Tuning a nanobody against a YdgH/BhsA/McbA-like domain-containing protein

The target is a YdgH/BhsA/McbA-like domain-containing protein: MQQFAKGSVPAGYSEIGHVSVSGQATLNDVEKALEAKAAELGGDAIVITAAGGDNKMHGNAIVYKADA

The starting nanobody, numbered sequentially rather than by an antibody scheme: EVQLVESGGGLVQPGGSLTLSCAASGFTSDYYDDAWYRQAPGKKRELVAGITLFGRTNYMDSVKGRFTISRDNAKNSVYLQMNSLRAEDTAVYYCARYEYYRYSDYVYEHWGQGTLVTVSS

Predicted structure:
């Protein structure tokens, strides 16, 4: 799974959806959960649009797929 | 009081190397992406390389294999190692940081002042 910094999606990718996770114990758990949800959509890459929290961490991402 | 300060730019011959540094200070969030952008005269600013809050990297196609973005959290610094420089790499290079803020879609965008890289014989 590719990750792009905000505003850094290269040509050859199309947005296919948005995913969200919450109630995660760690930032690493947020990363894993977002990538897992993105893969379920058939995505090849994500861009994080929100991340934060304390002991209940959340994350949002835009999911992209590489153009054929 | 947030500040990004680039350094390391200069004049270099084609095929040469430079390391750009970006010193970050005054930031209050632990959740941010960093990136290097560049802008040549008369052209749009373009992304060169990015590094996500998770440490994952991405590059524009023309610099893959030649440039490497890295981040040292202990020094609160971001680097761009540029190898095999070409004339088309001549530009002002900007460090950018995108701060994530709590439970919102608001992302705070911060920029340095830029450092000039000139690749010329």
């Amino acid at each position: 799974m590719q990750q792009f910094a905000k505003g850094s999606v290269p040509a050859g990718y199309s947005e296919i959806g948005h995913v969200s996770v919450s109630g995660q114990a760690t930032l690493n758990d947020v990363e894993k959960a977002l990538e897992a949800k993105a893969a379920e959509l058939g995505g090849d890459a994500i861009v994080i649009t929100a991340a934060g929290g304390d002991n209940k961490m959340h994350g949002n991402a835009i999911v992209y797929k590489a153009d054929a | 009081e947030v500040q990004l300060v680039e350094s390391g730019g200069g004049l270099v011959q084609p095929g040469g190397s430079l390391t750009l540094s970006c010193a970050a200070s005054g930031f209050t969030s632990d959740y941010y992406d960093d990136a290097w952008y560049r802008q040549a005269p008369g052209k749009k600013r373009e992304l060169v390389a990015g590094i996500t809050l998770f440490g994952r990297t991405n590059y524009m196609d023309s610099v893959k294999g030649r440039f490497t973005i890295s981040r040292d959290n202990a020094k609160n610094s971001v680097y761009l190692q540029m190898n095999s420089l070409r004339a088309e790499d001549t530009a002002v290079y900007y460090c950018a940081r995108y701060e994530y803020y709590r439970y919102s879609d608001y992302v705070y965008e911060h920029w340095g002042q830029g450092t000039l890289v000139t690749v010329s014989s």

Every structure here is predicted, and every verdict on binding is computed from those structures rather than measured.

1. The binder's F54, in CDR2, rests against the target's Q3, L27, E31 and I48. Can you order F54D without expecting to lose binding? No, predicted binding drops, and the starting design remains the baseline. The candidate has no reliable bound pose. Aspartate probably suits this spot poorly because it takes a hydrophobic ring away from L27 and I48 and brings a negative charge near E31.

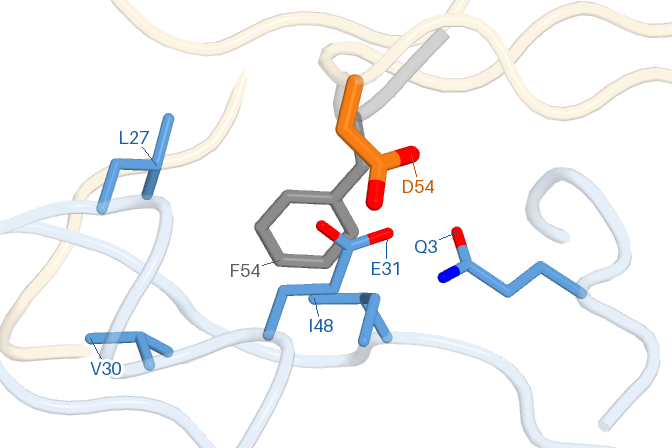
F54D laid onto the baseline's pose, with the old side chain in gray, the new one in orange and target residues Q3, L27, E31 and I48 in blue. Only one of the repeated predictions is pictured each time, with dashes for its possible hydrogen bonds; some don't hold up in repeat predictions, and the text doesn't count them.

2. R56, also in CDR2, forms salt bridges with the target's E31 and E35, touches Q3 and hydrogen-bonds to the backbone of M1. Before R56Y goes on the order sheet, is it predicted to hurt binding? Yes, modelled binding suffers, and the candidate cannot be placed on the target with confidence. A neutral tyrosine presumably cannot replace arginine's attraction to the acidic helix.

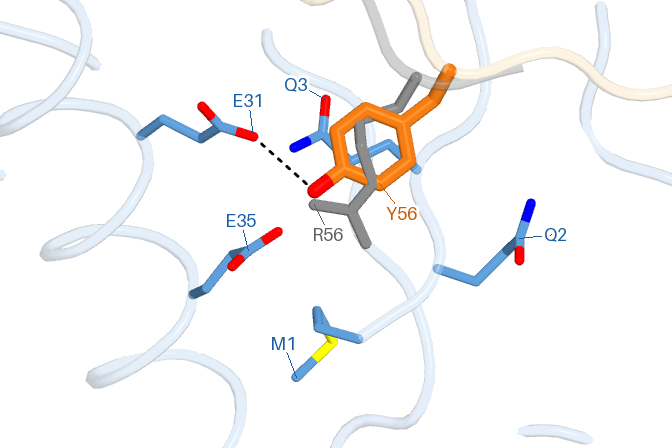
R56Y beside target residues M1, Q3, E31 and E35.

3. T52 in CDR2 hydrogen-bonds to the target's Q3 and lies against Q3 and F4. Which better describes T52W, a stronger predicted binder than the baseline or a weaker one? A weaker one. Its pose is uncertain, but tryptophan may be too bulky for a site where a small polar side chain meets the target's N-terminal loop.

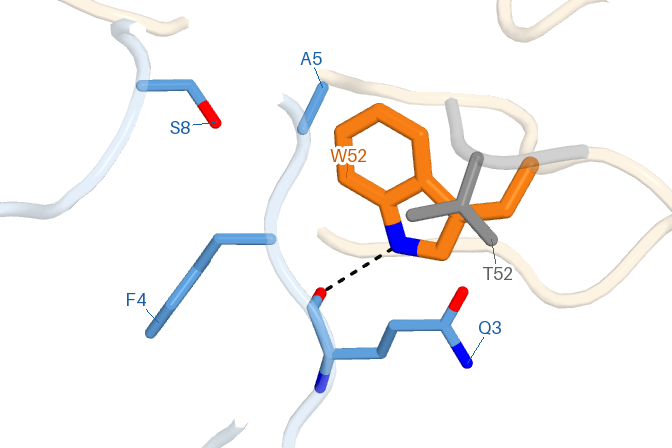
T52W with target residues Q3, F4, A5 and S8.

4. T52V puts a side chain of nearly the same shape against the target's Q3 and F4. Is this candidate expected to keep, gain or lose binding? It is expected to lose binding, and no dependable pose emerges. Valine has a methyl group where threonine has its hydroxyl, which suggests that the hydrogen bond to Q3 matters and shape alone is not enough.

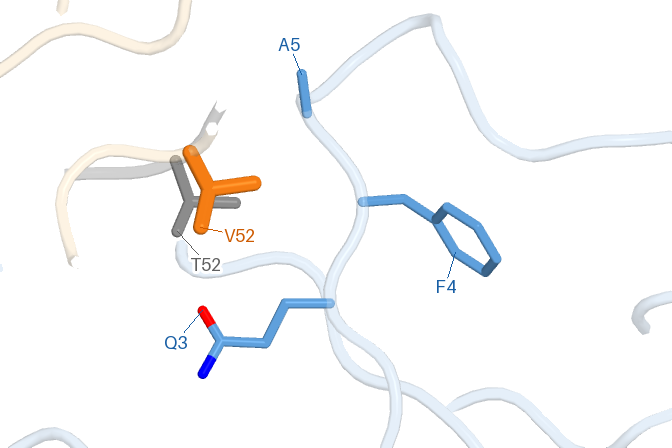
T52V with target residues Q3, F4 and A5.

5. T52N replaces the same threonine, still bonded to the target's Q3 and touching F4, with an amide. True or false: the swap would boost predicted affinity? True, computed affinity goes up, and this candidate becomes the baseline. N52 keeps a hydrogen bond to Q3 but gives up threonine's packing. Elsewhere, F54 loses touch with target Q3, and the hydrogen bonds from R56 to target M1 and from R102 to target H58 disappear. The amide may meet Q3 at a better angle, though the contacts alone do not explain the gain.

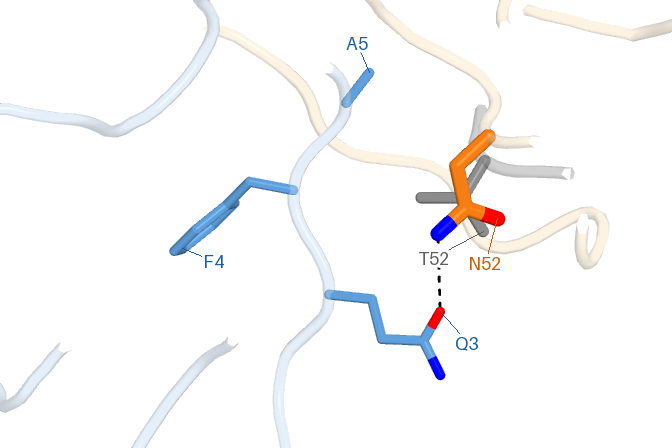
T52N with target residues Q3, F4 and A5.

6. The binder's F54 now sits against the target's L27, E31 and I48, and F54Y adds just a hydroxyl to its ring. Can you order it without worrying about predicted binding? No, modelled binding falls sharply, and there is no trustworthy pose. The site may lack room for the hydroxyl, or may bury it without a hydrogen-bonding partner.

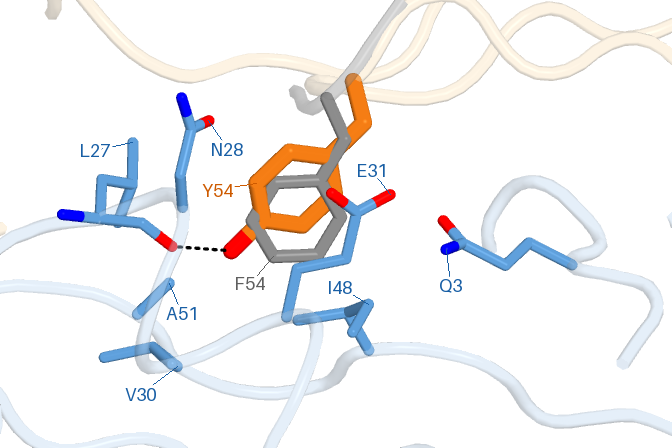
F54Y among target residues including L27, V30, E31 and I48.

7. N52A trims the binder's asparagine, which hydrogen-bonds to the target's Q3, to a methyl group. Before you order it, does the prediction say it hurts binding? Yes, predicted binding suffers badly, and the binder's placement becomes uncertain. Like valine, alanine has no side-chain group that can bond to Q3, which supports the idea that this position needs a compact polar residue.

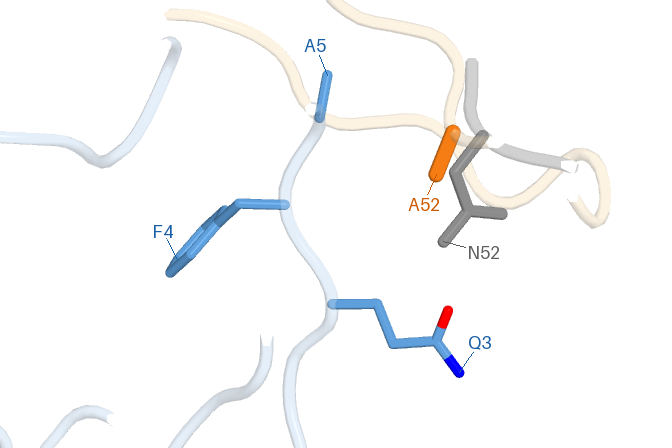
N52A with target residues Q3, F4 and A5.

8. L53 in CDR2 leans on I48, in a strand of the target. Is L53F modelled as a stronger binder than the baseline, or a weaker one? A much weaker one, with no reliable pose to inspect. Both side chains are hydrophobic, so the likely problem is shape: a broad, rigid ring may not fit where leucine does.

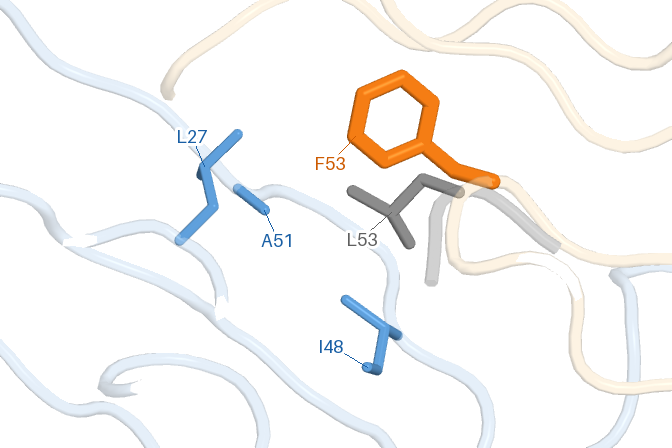
L53F with target residues L27, I48 and A51.

9. In this baseline, the binder's R56 touches the target's Q3 and forms a salt bridge with E31. Would you expect R56V to keep, gain or lose binding? The prediction is a loss. V56 still touches Q3, F54 regains its contact with Q3, and the binder's Y31 adds a hydrogen bond to the backbone of target G53. These additions apparently do not make up for the missing salt bridge.

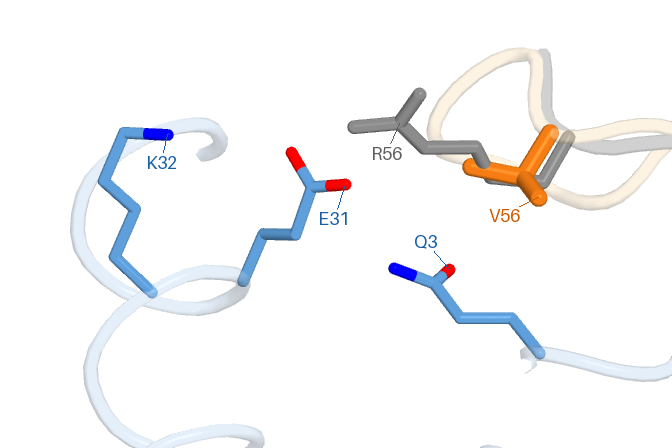
R56V with target residues Q3, E31 and K32.

10. R56T puts a small polar residue in place of that same arginine, which reaches the target's Q3 and E31. True or false: it would raise computed affinity? False; predicted affinity goes down steeply, and the candidate finds no convincing pose. Threonine is short and uncharged, so its hydroxyl is probably no substitute for the charge pairing with E31.

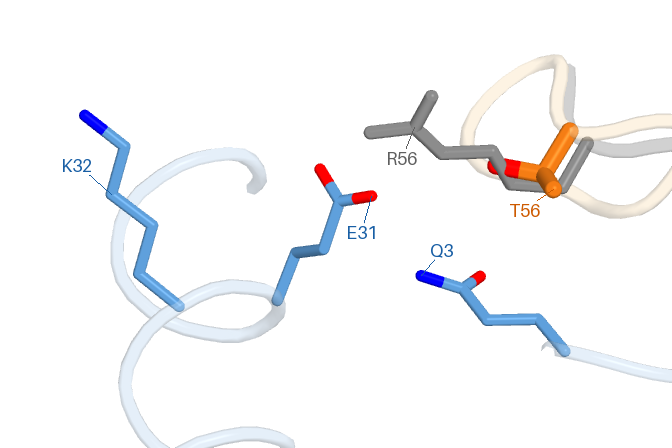
R56T with target residues Q3, E31 and K32.

11. F54H keeps an aromatic ring where the binder's phenylalanine meets the target's L27, E31 and I48. Can you order it and expect binding to hold? No, binding is predicted to drop a long way, and the pose is unresolved. Histidine is smaller and more polar, so it likely covers the hydrophobic L27 and I48 less well.

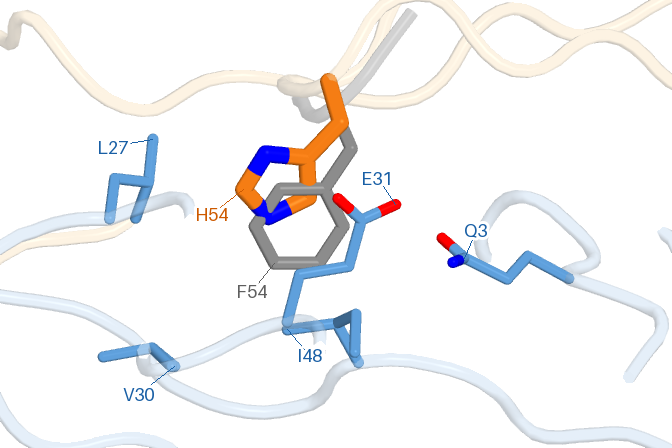
F54H laid onto the baseline's pose, with target residues Q3, L27, E31 and I48.

12. Y98 in CDR3 lies against K6 in the target's N-terminal loop. Before Y98L joins the order, should you expect it to hurt binding? Yes, computed binding suffers. L98 still touches K6, and the binder's R56 gains a hydrogen bond to the backbone of target M1, so the contacts offer no clear cause. One possibility is that an aromatic face suits lysine's long, positively charged side chain better than leucine does.

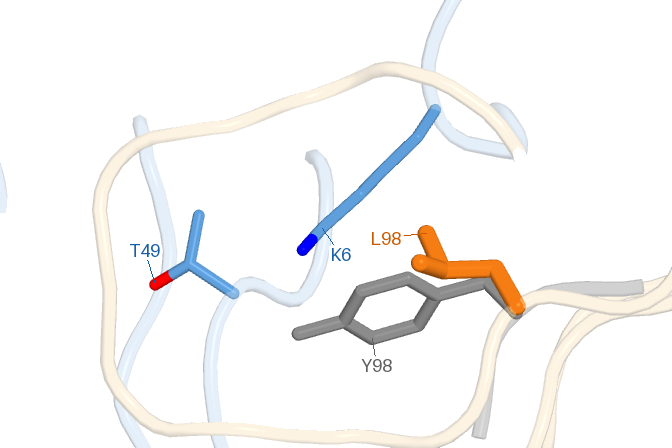
Y98L with target residues K6 and T49.

13. Y101 in CDR3 only grazes the target's A51. Which better describes Y101D in the predictions, a stronger binder than the baseline or a weaker one? A stronger one, and it becomes the baseline, carrying T52N with it. D101 also makes little contact with A51, but the neighboring R102 gains a backbone-to-backbone hydrogen bond with target G53. The benefit may be indirect, with aspartate letting CDR3 settle more favorably against that target loop.

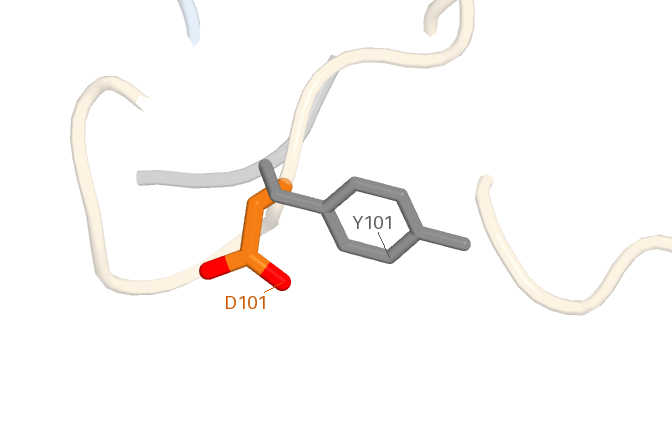
Y101D, with no target residue near enough to be drawn.

14. Next door, the binder's Y100 lies along the target strand at I48, T49 and A50 and hydrogen-bonds to the backbone of I48. Is Y100G expected to keep, gain or lose binding? It is predicted to lose binding. G100 merely brushes target K6 and T49. The binder's Y31 loses contact with target G52 and M57, and its N58 loses a hydrogen bond to the backbone of target A5. In exchange, D33 gains packing and a salt bridge with target K6, and Y37 bonds to the backbone of target G7. The tyrosine seems to be an anchor whose removal shifts the wider interface.

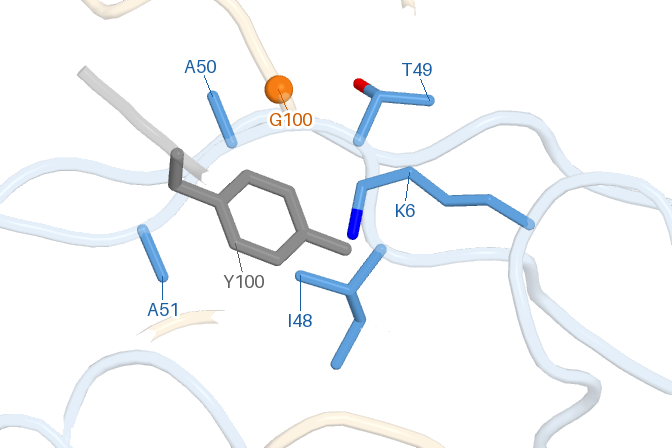
Y100G with target residues K6, I48, T49, A50 and A51.

15. F54E places a flexible acidic side chain where the binder's ring contacts the target's L27, E31 and I48. True or false: this would boost modelled affinity? False; predicted affinity falls heavily, and no credible pose remains. As with aspartate, the likely costs are lost hydrophobic packing and repulsion from E31.

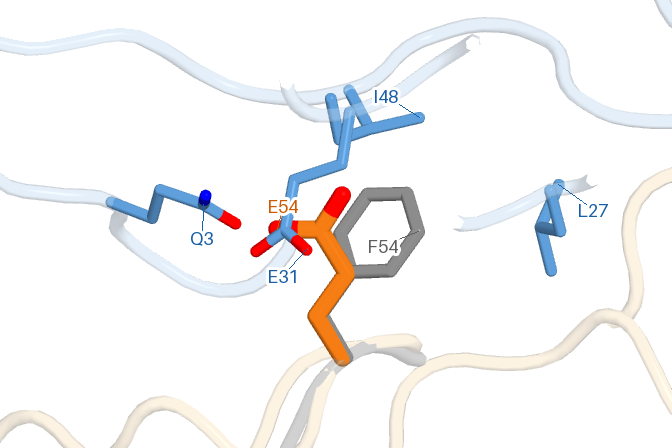
F54E laid onto the baseline's pose, with target residues Q3, L27, E31 and I48.

16. D33 in CDR1 touches the target's A5 and hydrogen-bonds to the backbone of K6. Can you order D33K without expecting weaker binding? No, computed binding drops sharply, and the candidate cannot be positioned reliably. Lysine's side chain cannot accept a hydrogen bond from the backbone as aspartate's can, and its positive charge may also repel K6.

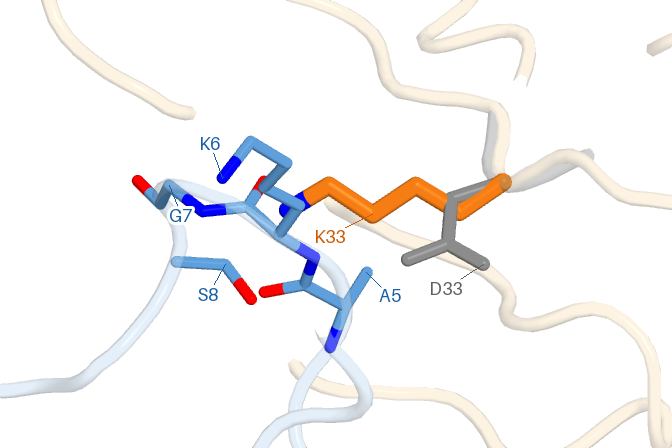
D33K laid onto the baseline's pose, with target residues A5, K6, G7 and S8.

17. With Y101D in the baseline, the binder's R56 pairs with the target's E31 and E35, touches Q3 and bonds to the backbone of M1. Before you order R56T in this setting, is it predicted to hurt binding? Yes, modelled binding suffers greatly. T56 keeps only the Q3 contact. Y100 picks up a contact with target K6, but D33 loses its bond to the K6 backbone and N52 loses a contact with target A5. Losing the salt bridges is probably the main cost, and it may loosen the hold on the N-terminal loop too.

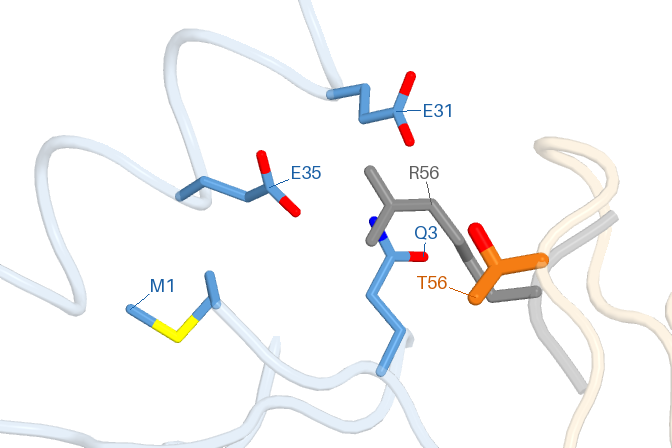
R56T with target residues M1, Q3, E31 and E35.

18. The binder's Y31, in CDR1, contacts the target's L27, G52 and M57. Is Y31L predicted to be a stronger binder than the baseline, or a weaker one? A much stronger one, and the swap is kept. L31 touches only L27, while the binder's T57 gains a hydrogen bond from its backbone to target Q2, and R102 comes to rest against target G52. Leucine may preserve the useful hydrophobic contact while leaving CDR3 more room to approach.

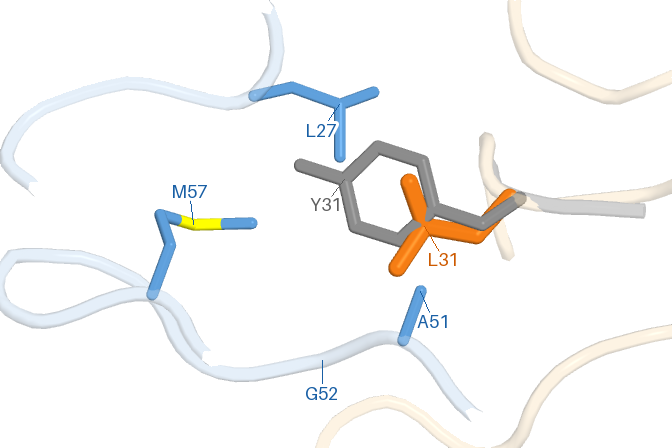
Y31L with target residues L27, A51, G52 and M57.

The best design overall combines Y31L, T52N and Y101D. It ranks far above the start, and its interface is predicted with confidence.

Its sequence is: EVQLVESGGGLVQPGGSLTLSCAASGFTSDLYDDAWYRQAPGKKRELVAGINLFGRTNYMDSVKGRFTISRDNAKNSVYLQMNSLRAEDTAVYYCARYEYDRYSDYVYEHWGQGTLVTVSS

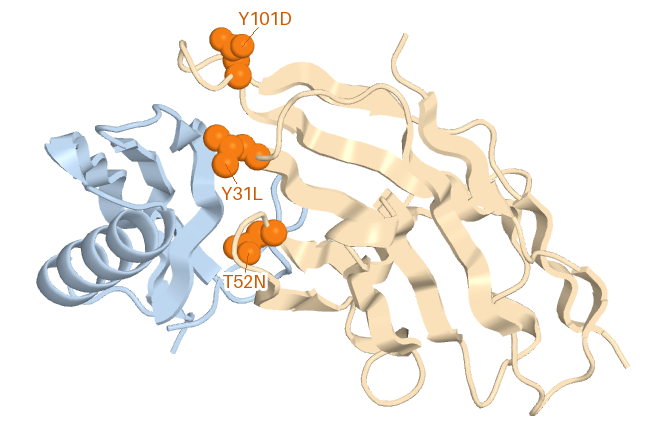
The whole final complex, with the target in pale blue, the binder in pale orange and the side chains that differ from the start as orange spheres.

The predictions favor a binder that covers the target's L27 and I48 with closely fitting hydrophobic side chains: leucine at 31 and 53, and phenylalanine at 54. Beside this patch they favor arginine at 56, long and positive enough to pair with the target's E31 and E35. Tyrosine at 100 supplies both packing and a hydrogen bond along the target strand from I48 to A51. Aspartate is preferred to tyrosine at 101, perhaps because it helps R102 meet the backbone of target G53.

Along the target's N-terminal loop, the models favor a compact hydrogen-bonding residue at 52 for Q3, with asparagine ahead of threonine. They also favor aspartate at 33 for the backbone of K6 and tyrosine at 98 to lie against that lysine. The binder's L47, T57, N58, R102, D105 and V107 make contacts too, but no swap tests what they need.

The predicted choices to avoid are acidic or more polar side chains at 54, phenylalanine at 53, bulky or nonpolar residues at 52, uncharged residues at 56, lysine at 33, and removal of the rings at 98 and 100.